# Designing a minibinder against a PilT protein-like protein

Our target is a PilT protein-like protein from Pseudomonadota.

Target sequence: MESPSLYVPMTVVLELEWVLRAFYRFEAADFIRVVRHLLGLSHVVVGGREHVETALDWHHEGLDFADALHLAASAHCKEFLSFDDRRFAHRAERLALSPPVVIPR

Starting binder sequence: MSKEIDLTLEDLENNPEEAIKIIIEEAEEAEKEYGDELVKQAKEMLEKALEEIKNTSPEELFDHKLYALVAMTIARKKYKEKENQ

Here is the predicted structure of the unmutated complex.
């Protein structure tokens, strides 16, 4: 019997962080290794794979994973990030150097 | 049952038989609580892997364990979402 394909949305990746970190007491580095391994499995499809990969890199550098994932997913919507409070995001992003949140003005 | 303190990444990597048994127990509890078909399938896959443990590579055993943990996470999230409806 073959393993069925498994679709893992980004919100499930966040829930998995809680399971591994809070319930099983994995450290951040352990969580990062597990998710990177998960991304390499042929039977597993991770929704927003590029955003998750970016968020893992930022998490490795010290950013909270949920914050990192939210920021990475926001970078995908580059132009529309400037609508609201995105001026704040631009300042935070310059400090992080990660997402090029671009606000023309 | 809460067995949270007995399963670490080191256990997943270095104690394959014990880790599989623990995860099967967790999957049985999740199956009862959530009634999720993905969890049931993941549990059956682990039971087969345990039966064939000497013929299964360490990488494959790790992948099966991880798959089951993710399946239970998916089921838990779906269950919580239904409760909010």
């Amino acid at each position: 019997m073959e393993s069925p394909s498994l679709y893992v949305p980004m919100t499930v990746v966040l829930e998995l962080e809680w399971v591994l970190r809070a319930f099983y007491r994995f450290e951040a580095a352990d969580f990062i290794r597990v998710v990177r391994h998960l991304l390499g499995l042929s039977h597993v499809v991770v929704g927003g794979r590029e955003h998750v990969e970016t968020a893992l890199d930022w998490h490795h550098e010290g950013l909270d994973f949920a914050d990192a994932l939210h920021l990475a997913a926001s970078a995908h919507c580059k132009e529309f990030l400037s609508f609201d409070d995105r001026r704040f995001a631009h300042r935070a992003e310059r400090l992080a150097l990660s997402p090029p949140v671009v606000i023309p003005r | 049952m809460s067995k949270e303190i007995d399963l670490t990444l080191e256990d997943l990597e270095n104690n394959p038989e014990e880790a599989i048994k623990i995860i099967i127990e967790e999957a049985e509890e999740a199956e009862k609580e959530y009634g999720d078909e993905l969890v049931k399938q993941a549990k059956e896959m682990l039971e087969k892997a345990l039966e064939e443990i000497k013929n299964t590579s360490p990488e494959e055993l790790f992948d099966h364990k991880l798959y089951a943990l993710v399946a239970m996470t998916i089921a838990r999230k779906k269950y919580k979402e239904k409760e909010n409806q």

All the structures and outcomes we discuss are a model's predictions, plausible but never measured.

## Binder helix 4 beside the target's Thr11 and Val12

Trial 1 is K77V, and predicted binding goes down sharply. In the starting design, which is our incumbent, Lys77 sits on the binder's fourth helix and lies against the target's Thr11 and Val12. With valine there, the model cannot place the binder with confidence, so we have no new contacts to inspect. Lysine offers a long hydrocarbon stem and a charged tip. Valine has neither, and may simply fail to reach.

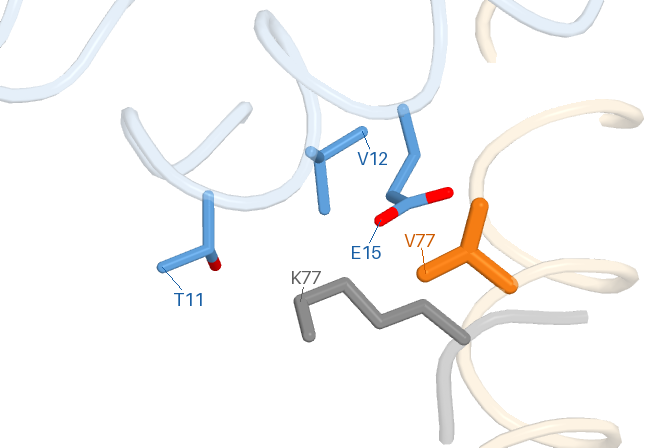
K77V near the target's Thr11, Val12 and Glu15, with the old side chain in gray, the new one in orange and target residues in blue. These views use one predicted model apiece and draw its polar contacts as dashes; only those that persist from model to model count as bonds in the text.

In trial 2, the K77M variant, binding to the target probably deteriorates, again by a wide margin. Methionine is long and flexible enough that we might expect it to cover the target's Thr11 and Val12, yet no reliable complex emerges. So reach alone seems an incomplete explanation. Both replacements remove the positive charge, and with the target's Glu15 nearby, I would infer that the charge matters. We keep Lys77.

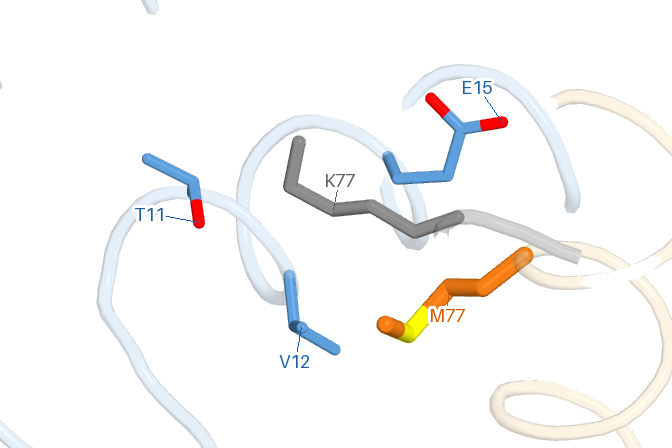
K77M, laid onto the earlier design's pose, near the target's Thr11, Val12 and Glu15.

## Binder positions 8 and 9, and the middle of helix 4

Trial 3 brings T8S, and predicted affinity is essentially unaltered. Thr8, in the loop leading into the binder's first helix, only grazes the target's Phe26. Serine keeps the hydroxyl, drops the methyl group and makes no lasting contact with the target. There is little to lose here and nothing is evidently gained, so the incumbent stays.

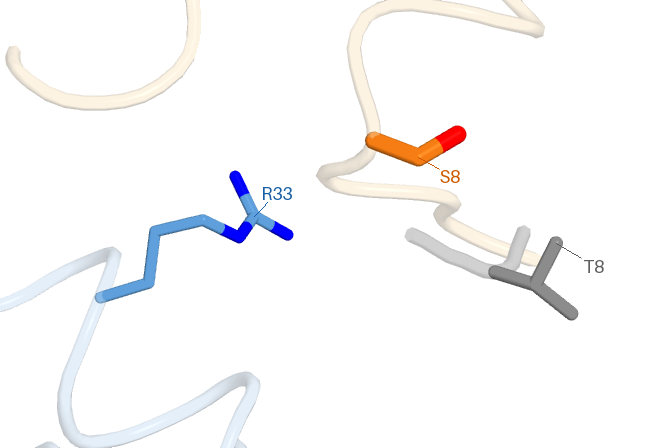
T8S and the target's Arg33, with the old binder laid onto the new pose.

With L66E in trial 4, modelled binding falls steeply. The binder's Leu66, on helix 4, rests against Val34, His37 and Leu38, all on one target helix. The glutamate variant has no dependable docking arrangement. Think about what that patch offers a carboxylate: mostly hydrocarbon, in exchange for the water it must shed. That cost is a likely reason for the loss.

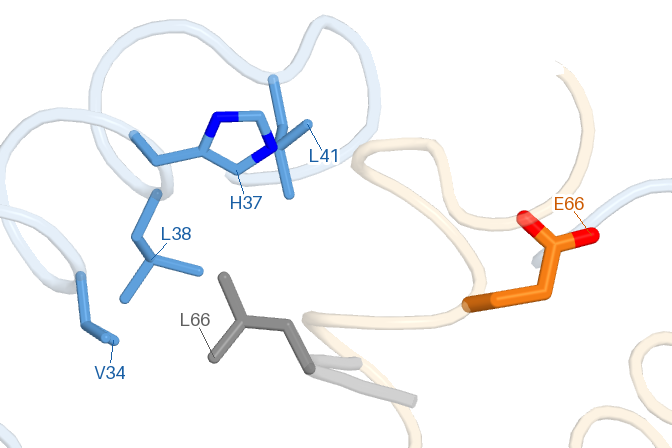
L66E, laid onto the earlier design's pose, beside the target's Val34, His37, Leu38 and Leu41.

Trial 5 is V70Q, for which binding probably becomes much weaker. One helical turn along from Leu66, the binder's Val70 nestles among the target's Leu6, Val8 and Leu38. With glutamine, the placement of the binder becomes uncertain. The new side chain is both longer and more polar, and we can imagine either property being awkward among such greasy neighbours. This trial cannot separate the two.

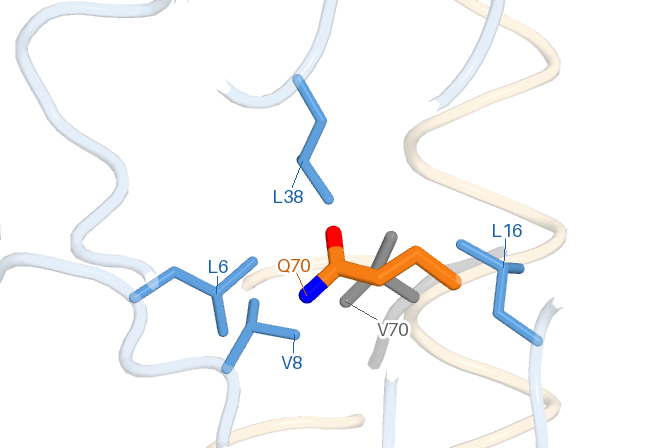
V70Q among the target's Leu6, Val8, Leu16 and Leu38.

In trial 6, D63N leaves the predicted affinity plainly compromised. Asp63, early in binder helix 4, forms a hydrogen bond with the target's His37 and leans on its Leu41. Asparagine does both as well, so the contacts don't explain the drop. Perhaps a charged carboxylate makes a better partner for histidine than a neutral amide does. Asp63 remains.

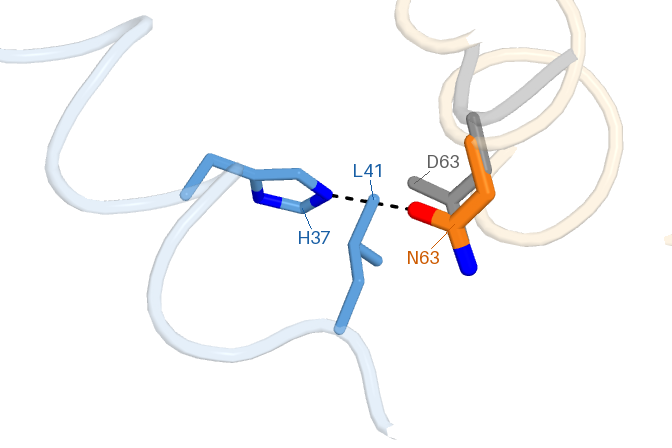
D63N beside the target's His37 and Leu41.

Trial 7 is L9A, and computed binding stays about where it was. Leu9, on the binder's first helix, touches the target's Phe26 and Asp30, and the much smaller alanine still touches both. Compare that with the previous trial: unchanged partners can accompany either a loss or a tie. The extra bulk of leucine appears to matter little here, but alanine brings no advantage, so we continue with the starting design.

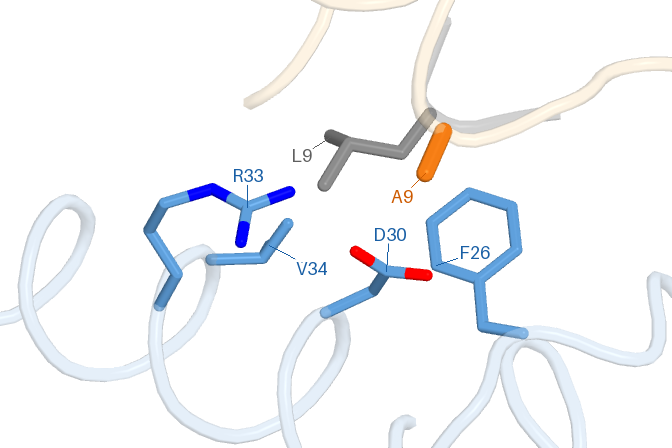
L9A near the target's Phe26, Asp30, Arg33 and Val34.

## The binder's N-terminal loop and neighbouring helices

Trial 8 combines I5V, I20A and F62M, and binding to the target probably improves. In the binder's N-terminal loop, Ile5 has no stable contact, whereas Val5 settles against the target's Tyr24, putting a small hydrophobic group on an aromatic ring. Position 20, on binder helix 2, has no steady target partner before or after. On helix 4, Phe62 lies against the target's His37, which Met62 only brushes. The binder's Leu9 also picks up the target's Arg33.

It is tempting to credit Val5, but the three mutations arrive together and we cannot divide the gain among them. All three go into the new incumbent.

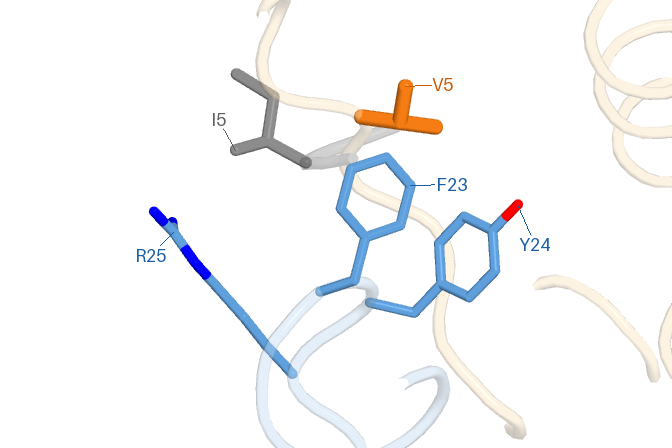
I5V beside the target's Phe23, Tyr24 and Arg25.

Trial 9 combines E52R, V70L and R76W, and predicted affinity is severely compromised. In the incumbent, the binder's Glu52 is a loop residue that just skims the target's Met1. On helix 4, Val70 contacts the target's Leu6 and Leu38, while Arg76 forms a salt bridge with its Glu15 and lies along its Trp18. The triple variant cannot be docked convincingly.

Tryptophan necessarily gives up that salt bridge. Leucine might crowd the space around position 70, which would fit the result with glutamine, also longer than valine. And position 52 reverses its charge. Any of these could contribute, and none is carried forward.

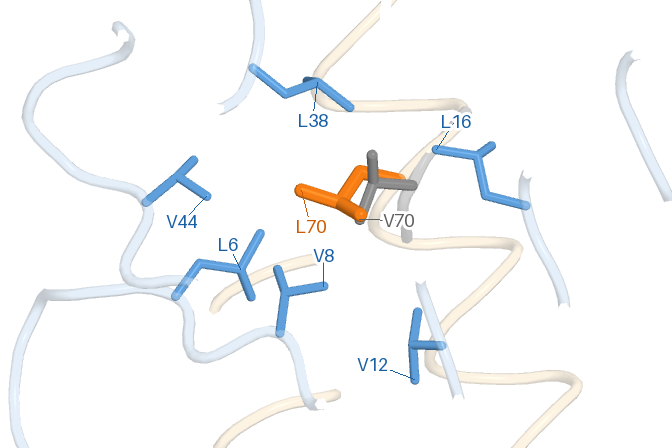
V70L among the target's Leu6, Val8, Val12, Leu16, Leu38 and Val44.

For trial 10 we have E4K with I23L, and modelled binding goes up. Neither the binder's Glu4, in the N-terminal loop, nor its Ile23, on helix 2, has a steady target contact. Afterwards, Leu23 lightly touches the target's Tyr24, and Lys4 lies against its Arg25. Notice that this brings two positive charges close together, which we would normally count as a penalty. Packing between the long stems might compensate, or Leu23 might help, but the contacts give no clear answer. The pair joins the incumbent.

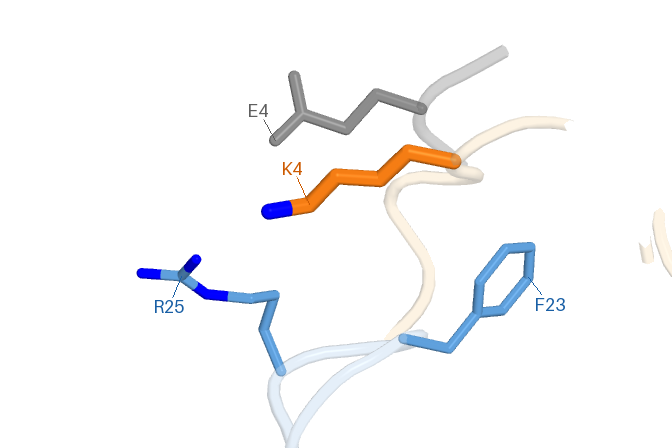
E4K near the target's Phe23 and Arg25.

Trial 11 is L23Y, and binding probably deteriorates a great deal. Where the binder's Leu23 only just reaches the target's Tyr24, Tyr23 makes full contact with it. Two aromatic residues meeting sounds attractive, so this contact doesn't account for the result. One possibility is that the large ring disturbs the binder's own packing or the nearby loop. More contact is no guarantee of a better prediction, and Leu23 stays.

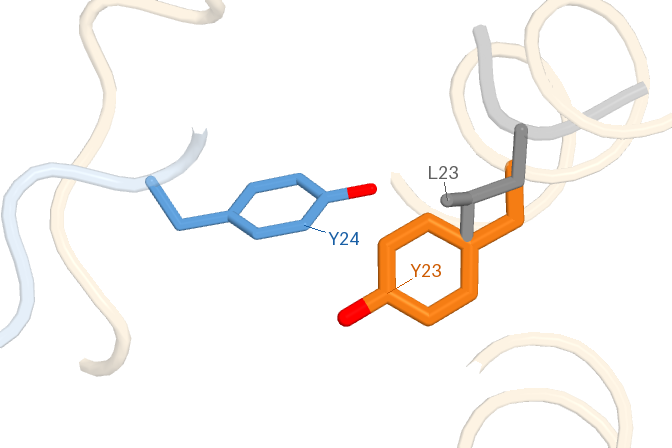
L23Y beside the target's Tyr24.

In trial 12, T8I lowers the expected affinity considerably. Like threonine, isoleucine at binder position 8 merely grazes the target's Phe26. The changes are elsewhere. The binder's Lys4 gains contact with the target's Phe23 and no longer has its charge near Arg25, but Val5 loses the target's Tyr24 and Leu66 loses its Val34. A bulkier side chain without a hydroxyl may reshape the loop and shift how the binder sits. The incumbent holds.

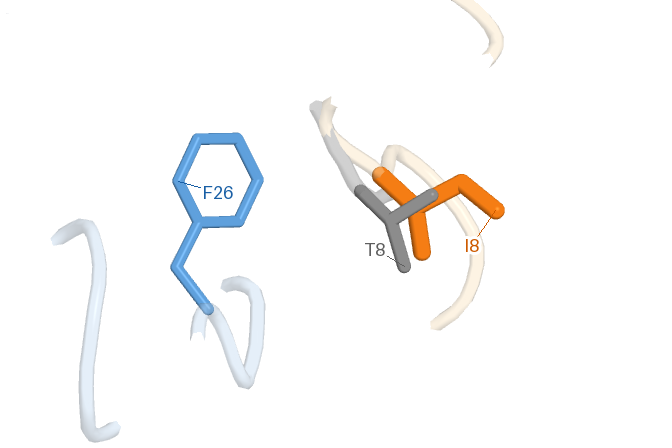
T8I near the target's Phe26.

## Binder helix 4 and the region around helix 1

Trial 13 is L66R, and predicted binding drops heavily. In the incumbent, Leu66 covers the target's Val34 and His37. With arginine, the model finds no trustworthy way to seat the binder. We have now seen both a negative and a positive charge at this position with the same result, which suggests that the patch favors a nonpolar partner. The target's nearby Arg33 could make a positive charge less welcome still.

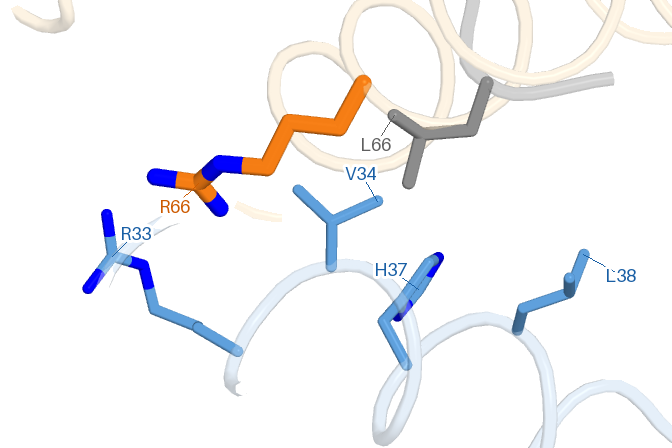
L66R beside the target's Arg33, Val34, His37 and Leu38.

Trial 14 returns to T8S, now on the current incumbent, and binding probably improves. The binder's Thr8 has only its faint touch on the target's Phe26, while Ser8 lies against the target's Arg25. Around it, the binder's Asp6 packs against Arg25 and forms a salt bridge with it, and the backbone of binder Leu7 hydrogen bonds to the backbone of that same arginine. The like-charge encounter between the binder's Lys4 and Arg25 disappears.

Remember that this very mutation makes no real difference in trial 3. My inference is that the mutations adopted since then position the loop so that a smaller residue lets it close onto the target, which also fits the poor showing of isoleucine. Ser8 enters the incumbent.

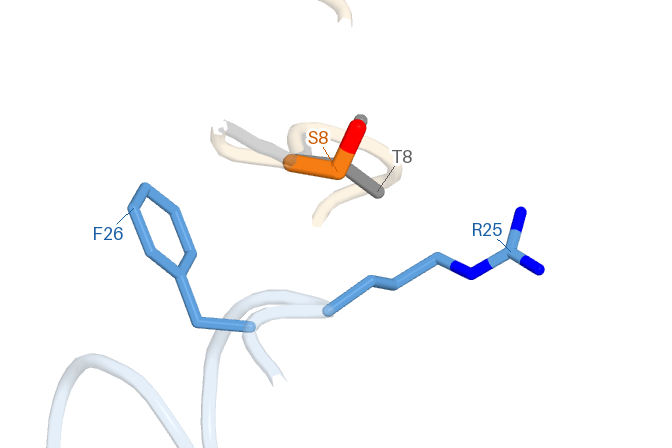
T8S beside the target's Arg25 and Phe26.

Trial 15 pairs L12V with L66R, and computed affinity is badly compromised. The binder's Leu12, on helix 1, normally rests on the target's Phe26, and Leu66 on its Val34 and His37. The variant yields no credible bound structure. Valine might fall short of the phenylalanine ring, but L66R already produces such a loss by itself in trial 13, so we learn little about position 12. Both leucines stay.

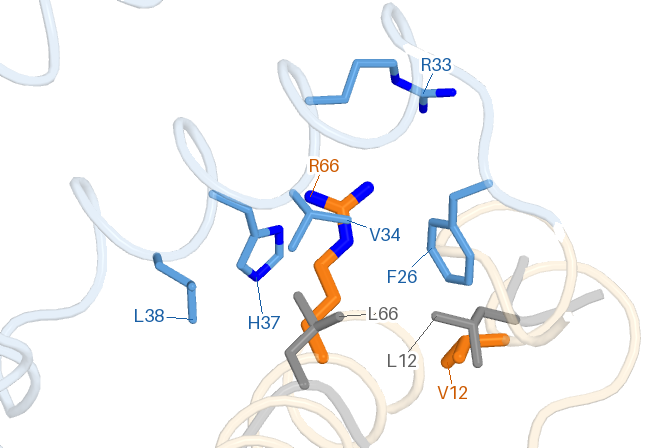
L66R and L12V, laid onto the earlier design's pose, near the target's Phe26, Arg33, Val34, His37 and Leu38.

With I74Q in trial 16, predicted binding goes up. Ile74, on binder helix 4, contacts the target's Leu6 and Val12, and Gln74 keeps only Val12. Meanwhile, the binder's Gln41 gains the target's Pro4, and its Val70 regains the target's Val8. Position 74 may lie near enough to the rim for an amide to stay in water while the stem covers Val12, and removing the branched isoleucine may let the helix settle. Contrast that with glutamine at position 70, just one turn away. Gln74 is carried forward.

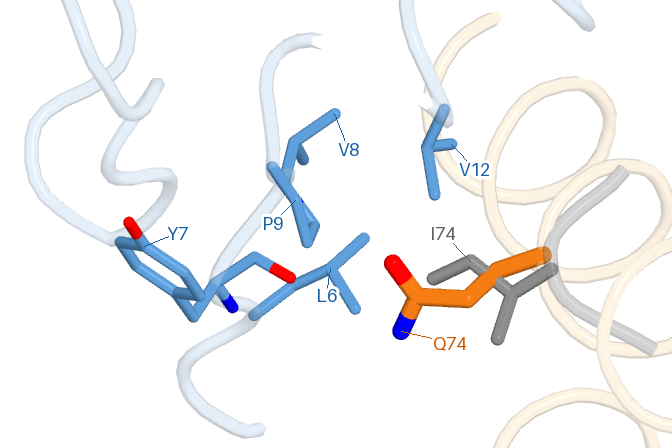
I74Q near the target's Leu6, Tyr7, Val8, Pro9 and Val12.

## The whole interface

That incumbent is our best design overall. It carries E4K, I5V, T8S, I20A, I23L, F62M and I74Q, and is predicted to bind far better than the starting design, with a confidently modelled interface.

Final binder sequence: MSKKVDLSLEDLENNPEEAAKILIEEAEEAEKEYGDELVKQAKEMLEKALEEIKNTSPEELMDHKLYALVAMTQARKKYKEKENQ

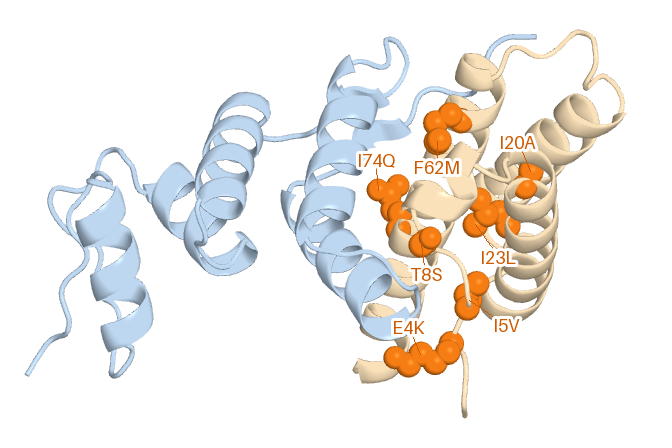
The final complex, with the target in pale blue, the binder in pale orange and side chains that differ from the start as orange spheres.

So what does this target want? The predictions favor a helix with a nonpolar middle: binder Leu66 on the target's Val34 and His37, and a compact Val70 among its Leu6, Val8 and Leu38. The binder's Tyr67, Leu69 and Thr73 extend that surface, though no trial tests them. Toward the ends of the helix, the predictions favor polar side chains: Asp63 at the target's His37, Gln74 over its Val12, and long, positive Arg76 and Lys77 by its Glu15, although Arg76 is never changed alone.

They also favor a binder loop running along the target's Phe23 to Arg25. Here Val5 and Leu7 form backbone hydrogen bonds and cover the target's Tyr24, Asp6 pairs with its Arg25, and a small serine occupies position 8. On binder helix 1, Leu9 and Leu12 meet the target's Phe26 and Glu13 pairs with its Arg33, with alanine tolerated at position 9.

In the binder, the predictions argue against either charge at 66, glutamine at 70, neutralizing 63 or 77, and bulky replacements such as isoleucine at 8 or tyrosine at 23.